Scientist: What surface does this 66-residue minibinder cover? The target is a stress-response A/B barrel domain-containing protein from Mycosphaerellales.

Target sequence: MPIQRSTCFKLKSPEDAQNMIDAYKTVEQTQQRVSVPLQRAETDSRTYTESEHSTQDGKPYILSVRAHRTLDDPRSQGYNFIANTTFANMEDVKYYDEHCEAHQKLKVFAKDKVAGPPLVLHVET

Starting binder: ANDFFPDYSPRRAEELVVSWYVDLGRVFFARHGRSPAARRRLARKLLSVHRGNRRATRRALRRLAQ

The two are predicted to dock like this:
Amino acid sequence: MPIQRSTCFKLKSPEDAQNMIDAYKTVEQTQQRVSVPLQRAETDSRTYTESEHSTQDGKPYILSVRAHRTLDDPRSQGYNFIANTTFANMEDVKYYDEHCEAHQKLKVFAKDKVAGPPLVLHVET
Amino acid sequence: ANDFFPDYSPRRAEELVVSWYVDLGRVFFARHGRSPAARRRLARKLLSVHRGNRRATRRALRRLAQ
């Protein structure tokens, strides 16, 4: 069952919102699921073996990434940005939260742009 | 921690930001080429995106030059 995740942020400025849109485009372009932790990247001597190259390459697993500034509405309770990510299943959601490097980079990047914790919602679609 | 934003060590957080900037730079150079002018544009973009994180910008630009 596909899972849609909505992540709503309270961003500090319109400039932060634009930077977050760009960040989610980068997540969409770089997200991948690998079967083995990135410890193998530490042995990145470019010795001539394509099998190591194939085991370090993951594959995209996030079905859709969309991010938007919200329109003004007093009922939004201070949320002014929404990211919608779609996953094939909850296992991929767990990977996103626990292992995905693209998501880890996003979280570090976003930390100084948010005014509080995000609202995170999951639905089956 | 139990929040959305894990409390990485300062060293780990900087490595993640630098790696992020390298990703952005590779996408940027694929579109715009790697001329000195494009490199200056990328540097300005990276400083804007992270509010003047000059250290991460320099580290990323060094990695992108390799």

Colleague: Mostly helices, with an adjoining patch of strands. The binder's F4 and F5, in a loop, lie around target K107 and P118. Its first helix runs across target V108, F109, K105 and T26, and its second reaches D22, F109 and K113. All structures and binding effects here are computed rather than measured.

Scientist: For the first trial, should the D23L variant bind worse than the starting design?

Colleague: Yes, far worse, by prediction. D23, in the binder's first helix, forms a salt bridge with target K105 and rests against T26 and T30. Leucine cannot pair with that charge, a plausible cause, but the variant cannot be reliably placed on the target. The start remains the running best.

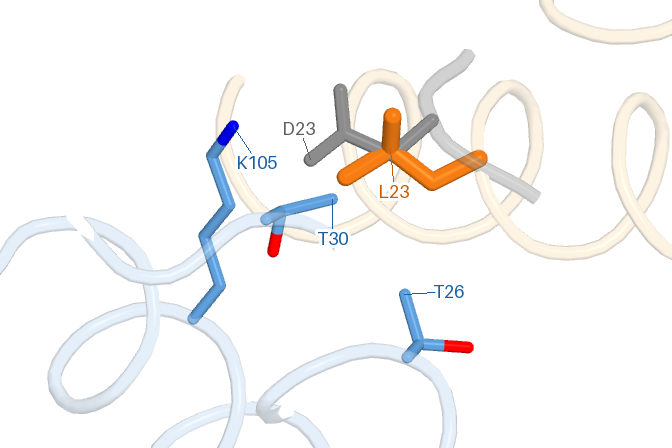
D23L near target T26, T30 and K105, with the old side chain gray, the new one orange and target residues blue. Dashes in these pictures mark polar contacts in a single prediction; the description keeps to bonds found in a majority of the models.

Scientist: If we introduce F4L, should we expect an improvement?

Colleague: No, expect a decline, so F4 stays. Its ring sits among target T7, F9, K107, P118 and V120. The smaller leucine may fill that largely nonpolar patch less well, though its position is too uncertain to tell.

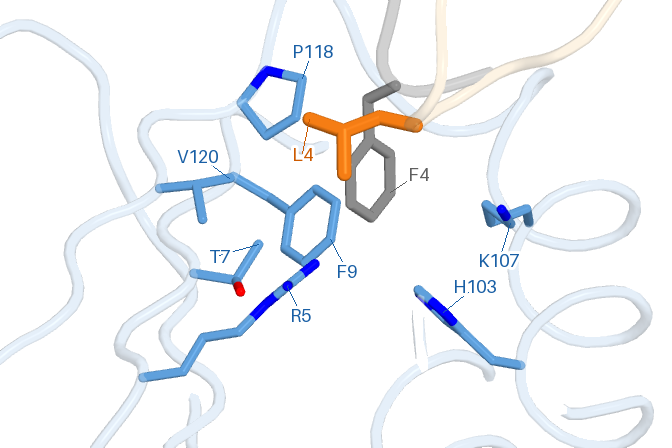
F4L with target residues including T7, F9, K107, P118 and V120.

Scientist: In which direction does L24F+V27I push binding?

Colleague: Upward, in the prediction, and both swaps carry forward. In the first helix, L24 only grazes target T26, and V27 grazes Q29. Now F24 lies against target D22, and I27 against T26 and Q29. Larger side chains probably close a gap, but neither swap can be credited alone.

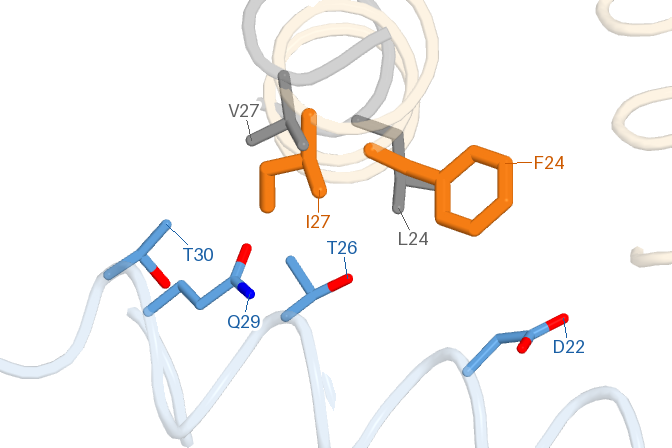
L24F+V27I beside target D22, T26, Q29 and T30.

Scientist: Does V49M hurt or help?

Colleague: It is predicted to help, and joins the running best. V49, in the second helix, touches target F109 and makes a backbone hydrogen bond to K113. Methionine keeps both and also reaches target N19 and D22. Its extra reach seems to outweigh a lost hydrogen bond between binder K45 and target N19.

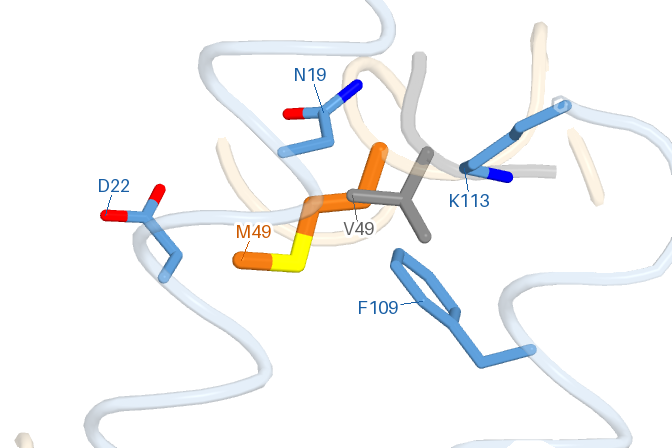
V49M among target N19, D22, F109 and K113.

Scientist: Does P6D favour binding or disfavour it?

Colleague: Neither, as modelled, so P6 stays. This loop proline leans on target K107, whereas aspartate forms a salt bridge with it. Pairing charges means shedding some of their water, which may cancel the gain.

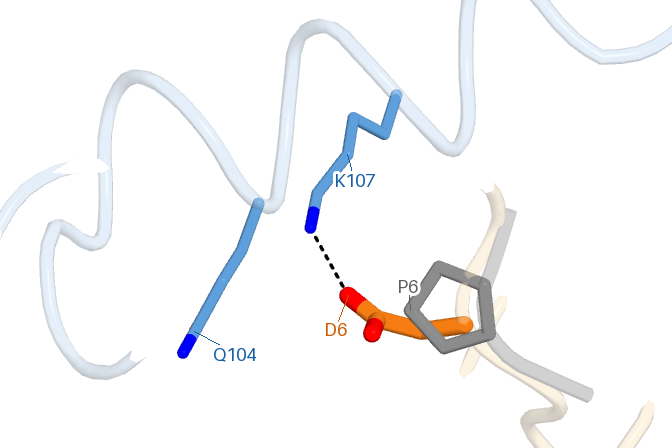
P6D near target Q104 and K107.

Scientist: Should W20F bind worse than the running best?

Colleague: No, it is expected to bind better, and is kept. From the first helix, either ring contacts target A23, T26, K105 and F109. Elsewhere, binder Y21 meets target F109 and binder R51 pairs with target D16, while binder M49 loses target D22. The smaller ring may let its neighbours settle more comfortably.

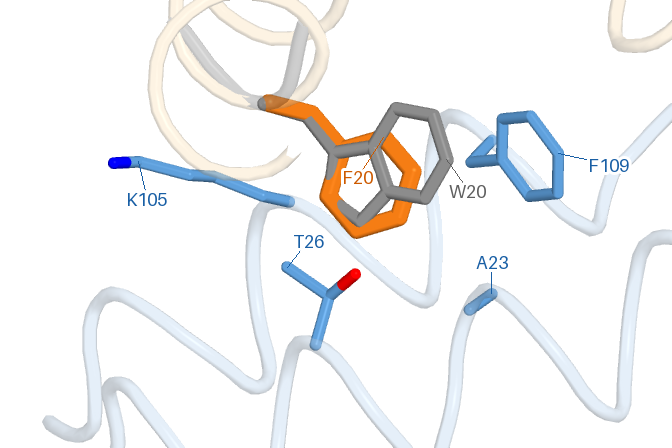
W20F among target A23, T26, K105 and F109.

Scientist: Would D23Y be expected to improve the binder?

Colleague: No, expect a large decline, so D23 stays. Tyrosine still touches target T30, and binder H50 gains contact with target F109, but the salt bridge to target K105 disappears. Both uncharged replacements fare badly, suggesting that the negative charge matters here.

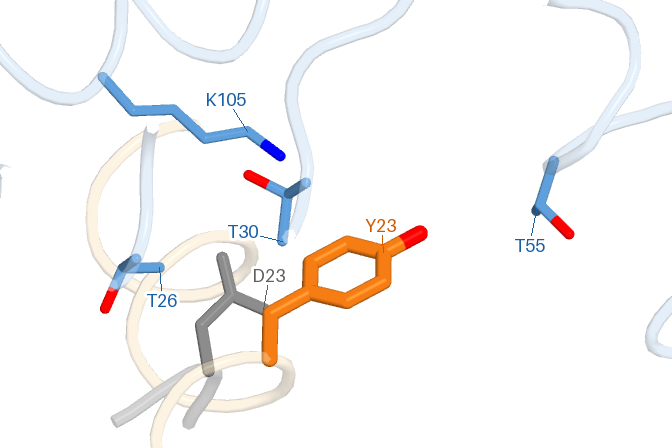
D23Y with target T26, T30, T55 and K105.

Scientist: Which way does V17L move binding?

Colleague: Upward, by prediction, and it carries forward. V17, in the first helix, only brushes target V108, while leucine settles against F109. Its added length probably helps bury that hydrophobic ring.

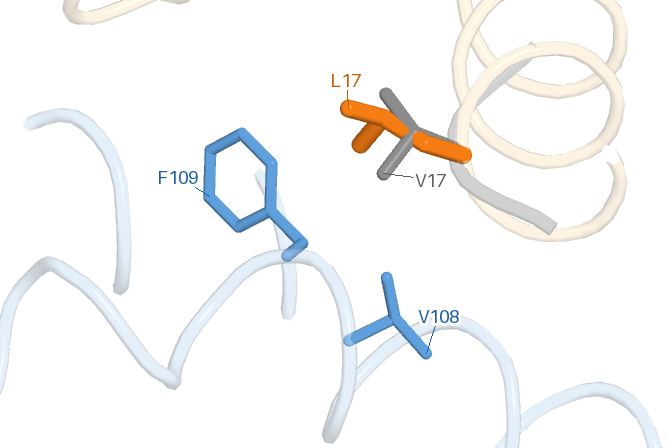
V17L beside target V108 and F109.

Scientist: Tell me whether A1N hurts or helps.

Colleague: Neither, as computed, so A1 stays. At the binder's tip, neither alanine nor asparagine holds a lasting contact with the target.

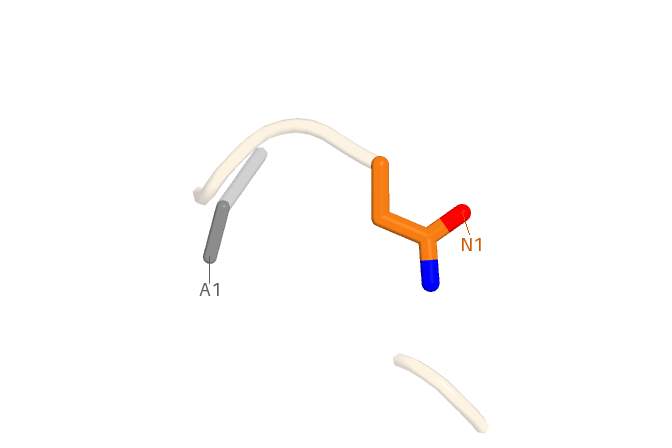
A1N, with the old binder overlaid on the new pose and no target residue near enough to draw.

Scientist: Is Y21L favourable or unfavourable?

Colleague: Neither, the prediction suggests, and Y21 remains. This first-helix tyrosine rests on target F109, which leucine hardly reaches. Binder R51 also switches its salt bridge from target D16 to E15. This particular contact with F109 appears dispensable.

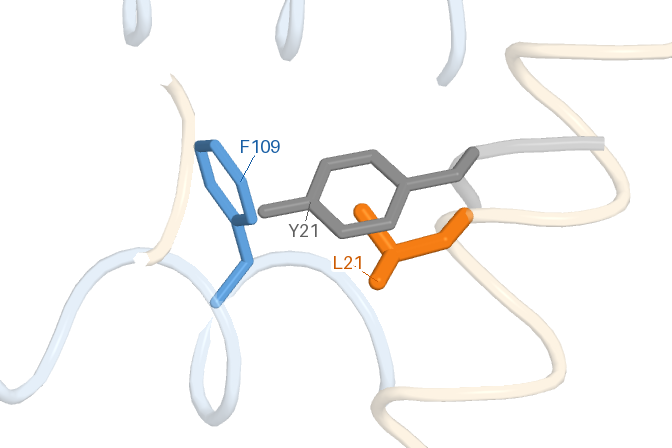
Y21L beside target F109.

Scientist: Should the H50A variant fall below the running best?

Colleague: No, it is predicted to bind better, and is adopted. H50, in the second helix, skims target D112, and alanine has no stable contact. Nearby, however, binder K45 regains its hydrogen bond to target N19, and binder S48 forms hydrogen bonds with target E15 and N19. Removing bulk may let the helix seat better.

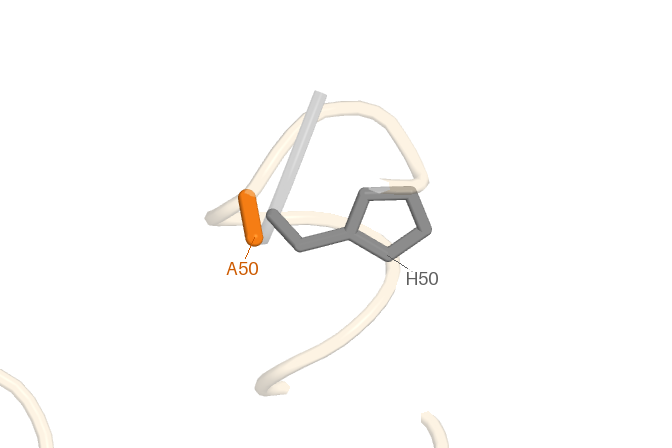
H50A, with no target residue near enough to draw.

Scientist: If we introduce F20E+M49L, should binding improve?

Colleague: No, expect a decline, and neither swap is kept. Glutamate retains target T26 and K105 but loses the nonpolar A23 and F109. Leucine still touches target N19 and F109, but the backbone hydrogen bond to K113 is gone. New contacts from binder F5, L16 and F24 apparently do not compensate. Either swap could be responsible.

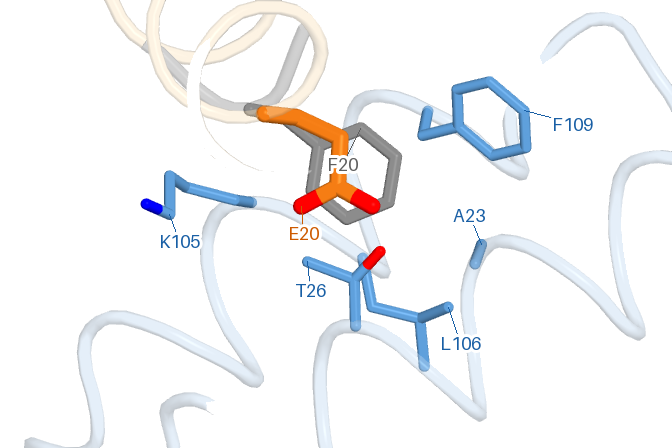
F20E among target A23, T26, K105, L106 and F109.

Scientist: Where does A1N push binding on the current running best?

Colleague: Nowhere; predicted binding stays put, and A1 is retained. Alanine has no persistent partner, and asparagine only grazes target P117, probably too lightly to matter.

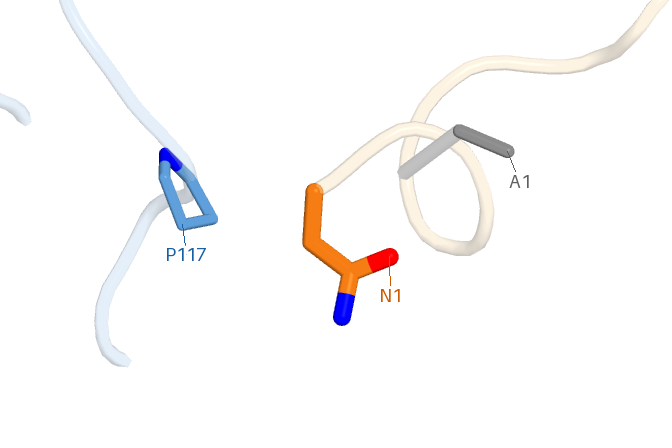
A1N near target P117, with the old binder overlaid on the new pose.

Scientist: Does R12Y help or hurt?

Colleague: Neither, as modelled, so R12 stays. Arginine and tyrosine alike scarcely reach target Q104 from the first helix, so trading a charge for a ring seems to matter little here.

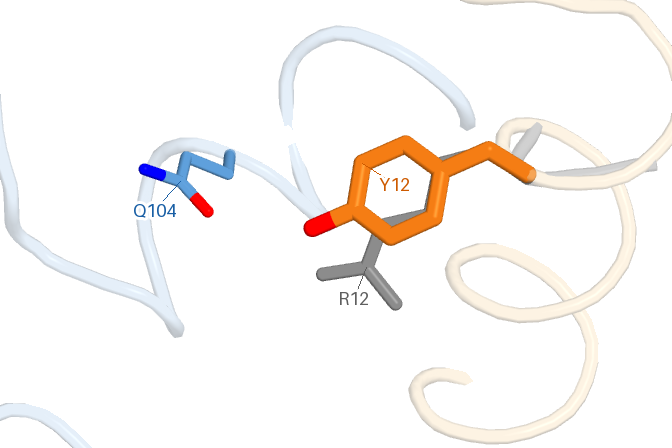
R12Y near target Q104.

Scientist: Does R12L+F20P favour binding or disfavour it?

Colleague: It strongly disfavours predicted binding, and both swaps are dropped. L12 loses the faint touch on target Q104, while P20 keeps K105 and F109 but loses A23 and T26. Binder L17 and D23 also come away from target F109 and T30 respectively, although binder F24 meets target D22. Proline lacks the backbone hydrogen a helix needs and may distort it, but this trial does not isolate that swap.

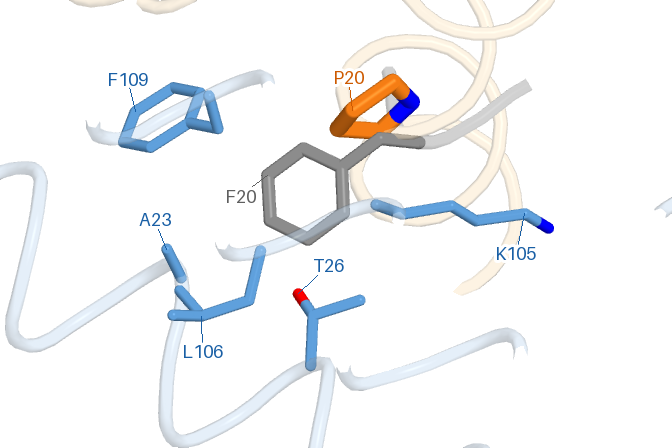
F20P among target A23, T26, K105, L106 and F109.

Scientist: Should F20M bind worse than the running best?

Colleague: No, it is predicted to be about the same, so F20 stays. Methionine holds target K105 and F109 while giving up A23 and T26. Binder F5, L16 and F24 gain contacts with target P118, K105 and D22 respectively, which may offset the loss.

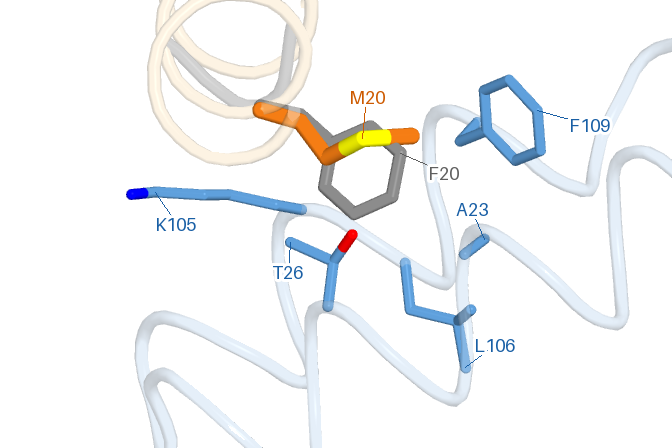
F20M among target A23, T26, K105, L106 and F109.

Scientist: Should we expect a gain from L16K?

Colleague: No, expect no meaningful change, and L16 remains. This first-helix leucine lies on target V108. Lysine preserves that contact, adding a salt bridge to target E101 and a hydrogen bond to Q104. The contacts alone do not explain why nothing is gained.

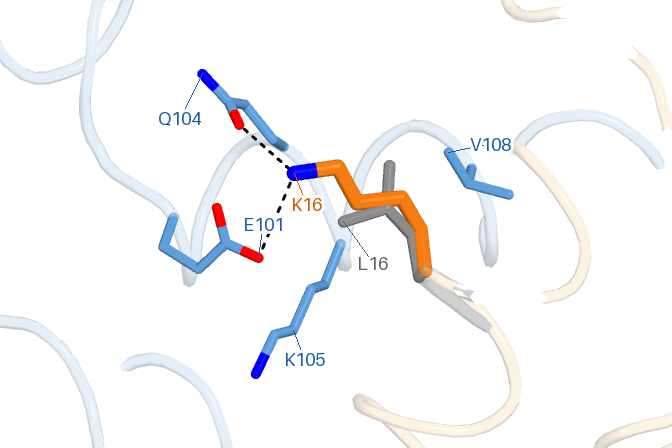
L16K with target E101, Q104, K105 and V108.

Scientist: In which direction does F20Q take binding?

Colleague: It stays level in the prediction, so F20 is retained. Like methionine, glutamine keeps target K105 and F109 but loses A23 and T26, while binder L16 meets target K105 and binder F24 meets target D22. An aromatic ring therefore seems optional here.

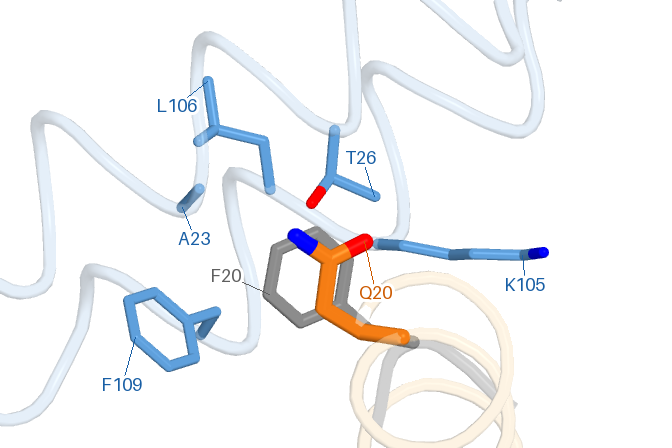
F20Q among target A23, T26, K105, L106 and F109.

Scientist: Say whether I27A+M49L hurts or helps.

Colleague: It is predicted to hurt greatly, so neither swap is kept. I27 rests on target T26 and Q29, whereas alanine merely brushes Q29. L49 keeps target N19 and F109 but again lacks the backbone bond to K113. Binder S48 also loses its bond to target N19. Binder R51 leaves the like-charged target K12 and pairs with D112, apparently without making up the loss. Each swap's share is unresolved.

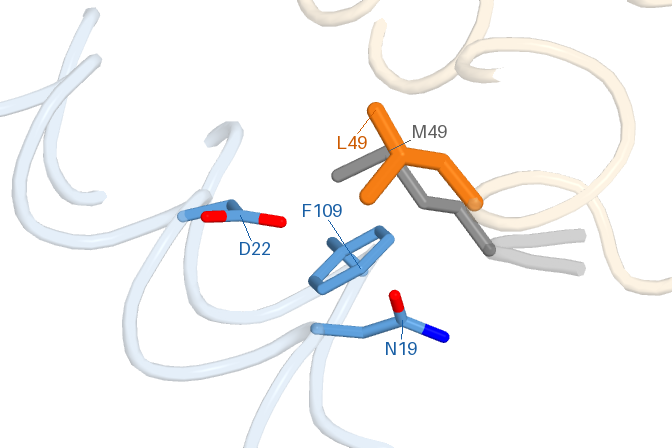
M49L beside target N19, D22 and F109.

Scientist: Which design comes out best overall?

Colleague: The one carrying V17L+W20F+L24F+V27I+V49M+H50A. It is predicted to bind far better than the start, with a confidently modelled interface.

Its sequence: ANDFFPDYSPRRAEELLVSFYVDFGRIFFARHGRSPAARRRLARKLLSMARGNRRATRRALRRLAQ

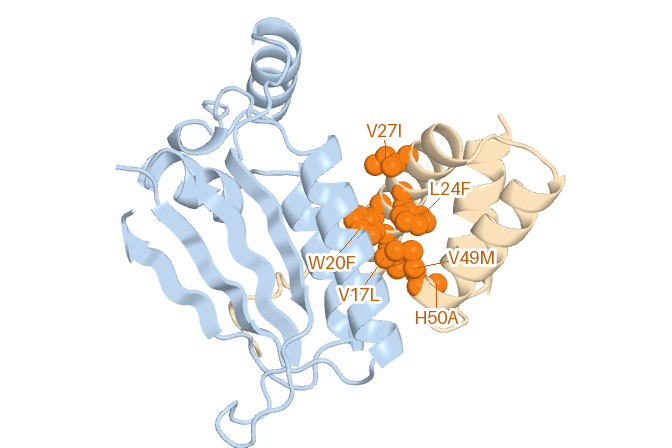
The final complex, with the target pale blue, the binder pale orange and side chains that differ from the start as orange spheres.

Scientist: So what does this target want from a binder?

Colleague: The predictions favour nonpolar cover around target F109, alongside a charge partner for target K105. On the binder, that means leucine at 17, the long methionine at 49 and aspartate at 23. Phenylalanine at 4 suits the patch around target F9 and V120. At binder position 20, phenylalanine beats the bulkier tryptophan, and methionine or glutamine does about as well as phenylalanine. The larger F24 and I27 are favoured as a pair, as is a small alanine at 50.

They argue against replacing binder D23 with an uncharged residue such as leucine or tyrosine, or shrinking F4 to leucine. Proline or glutamate at 20, alanine at 27 and leucine at 49 also look risky, though each appears only in combination. The swaps tried at 1, 12 and 21 make little difference, and extra salt bridges from 6 or 16 bring no predicted gain.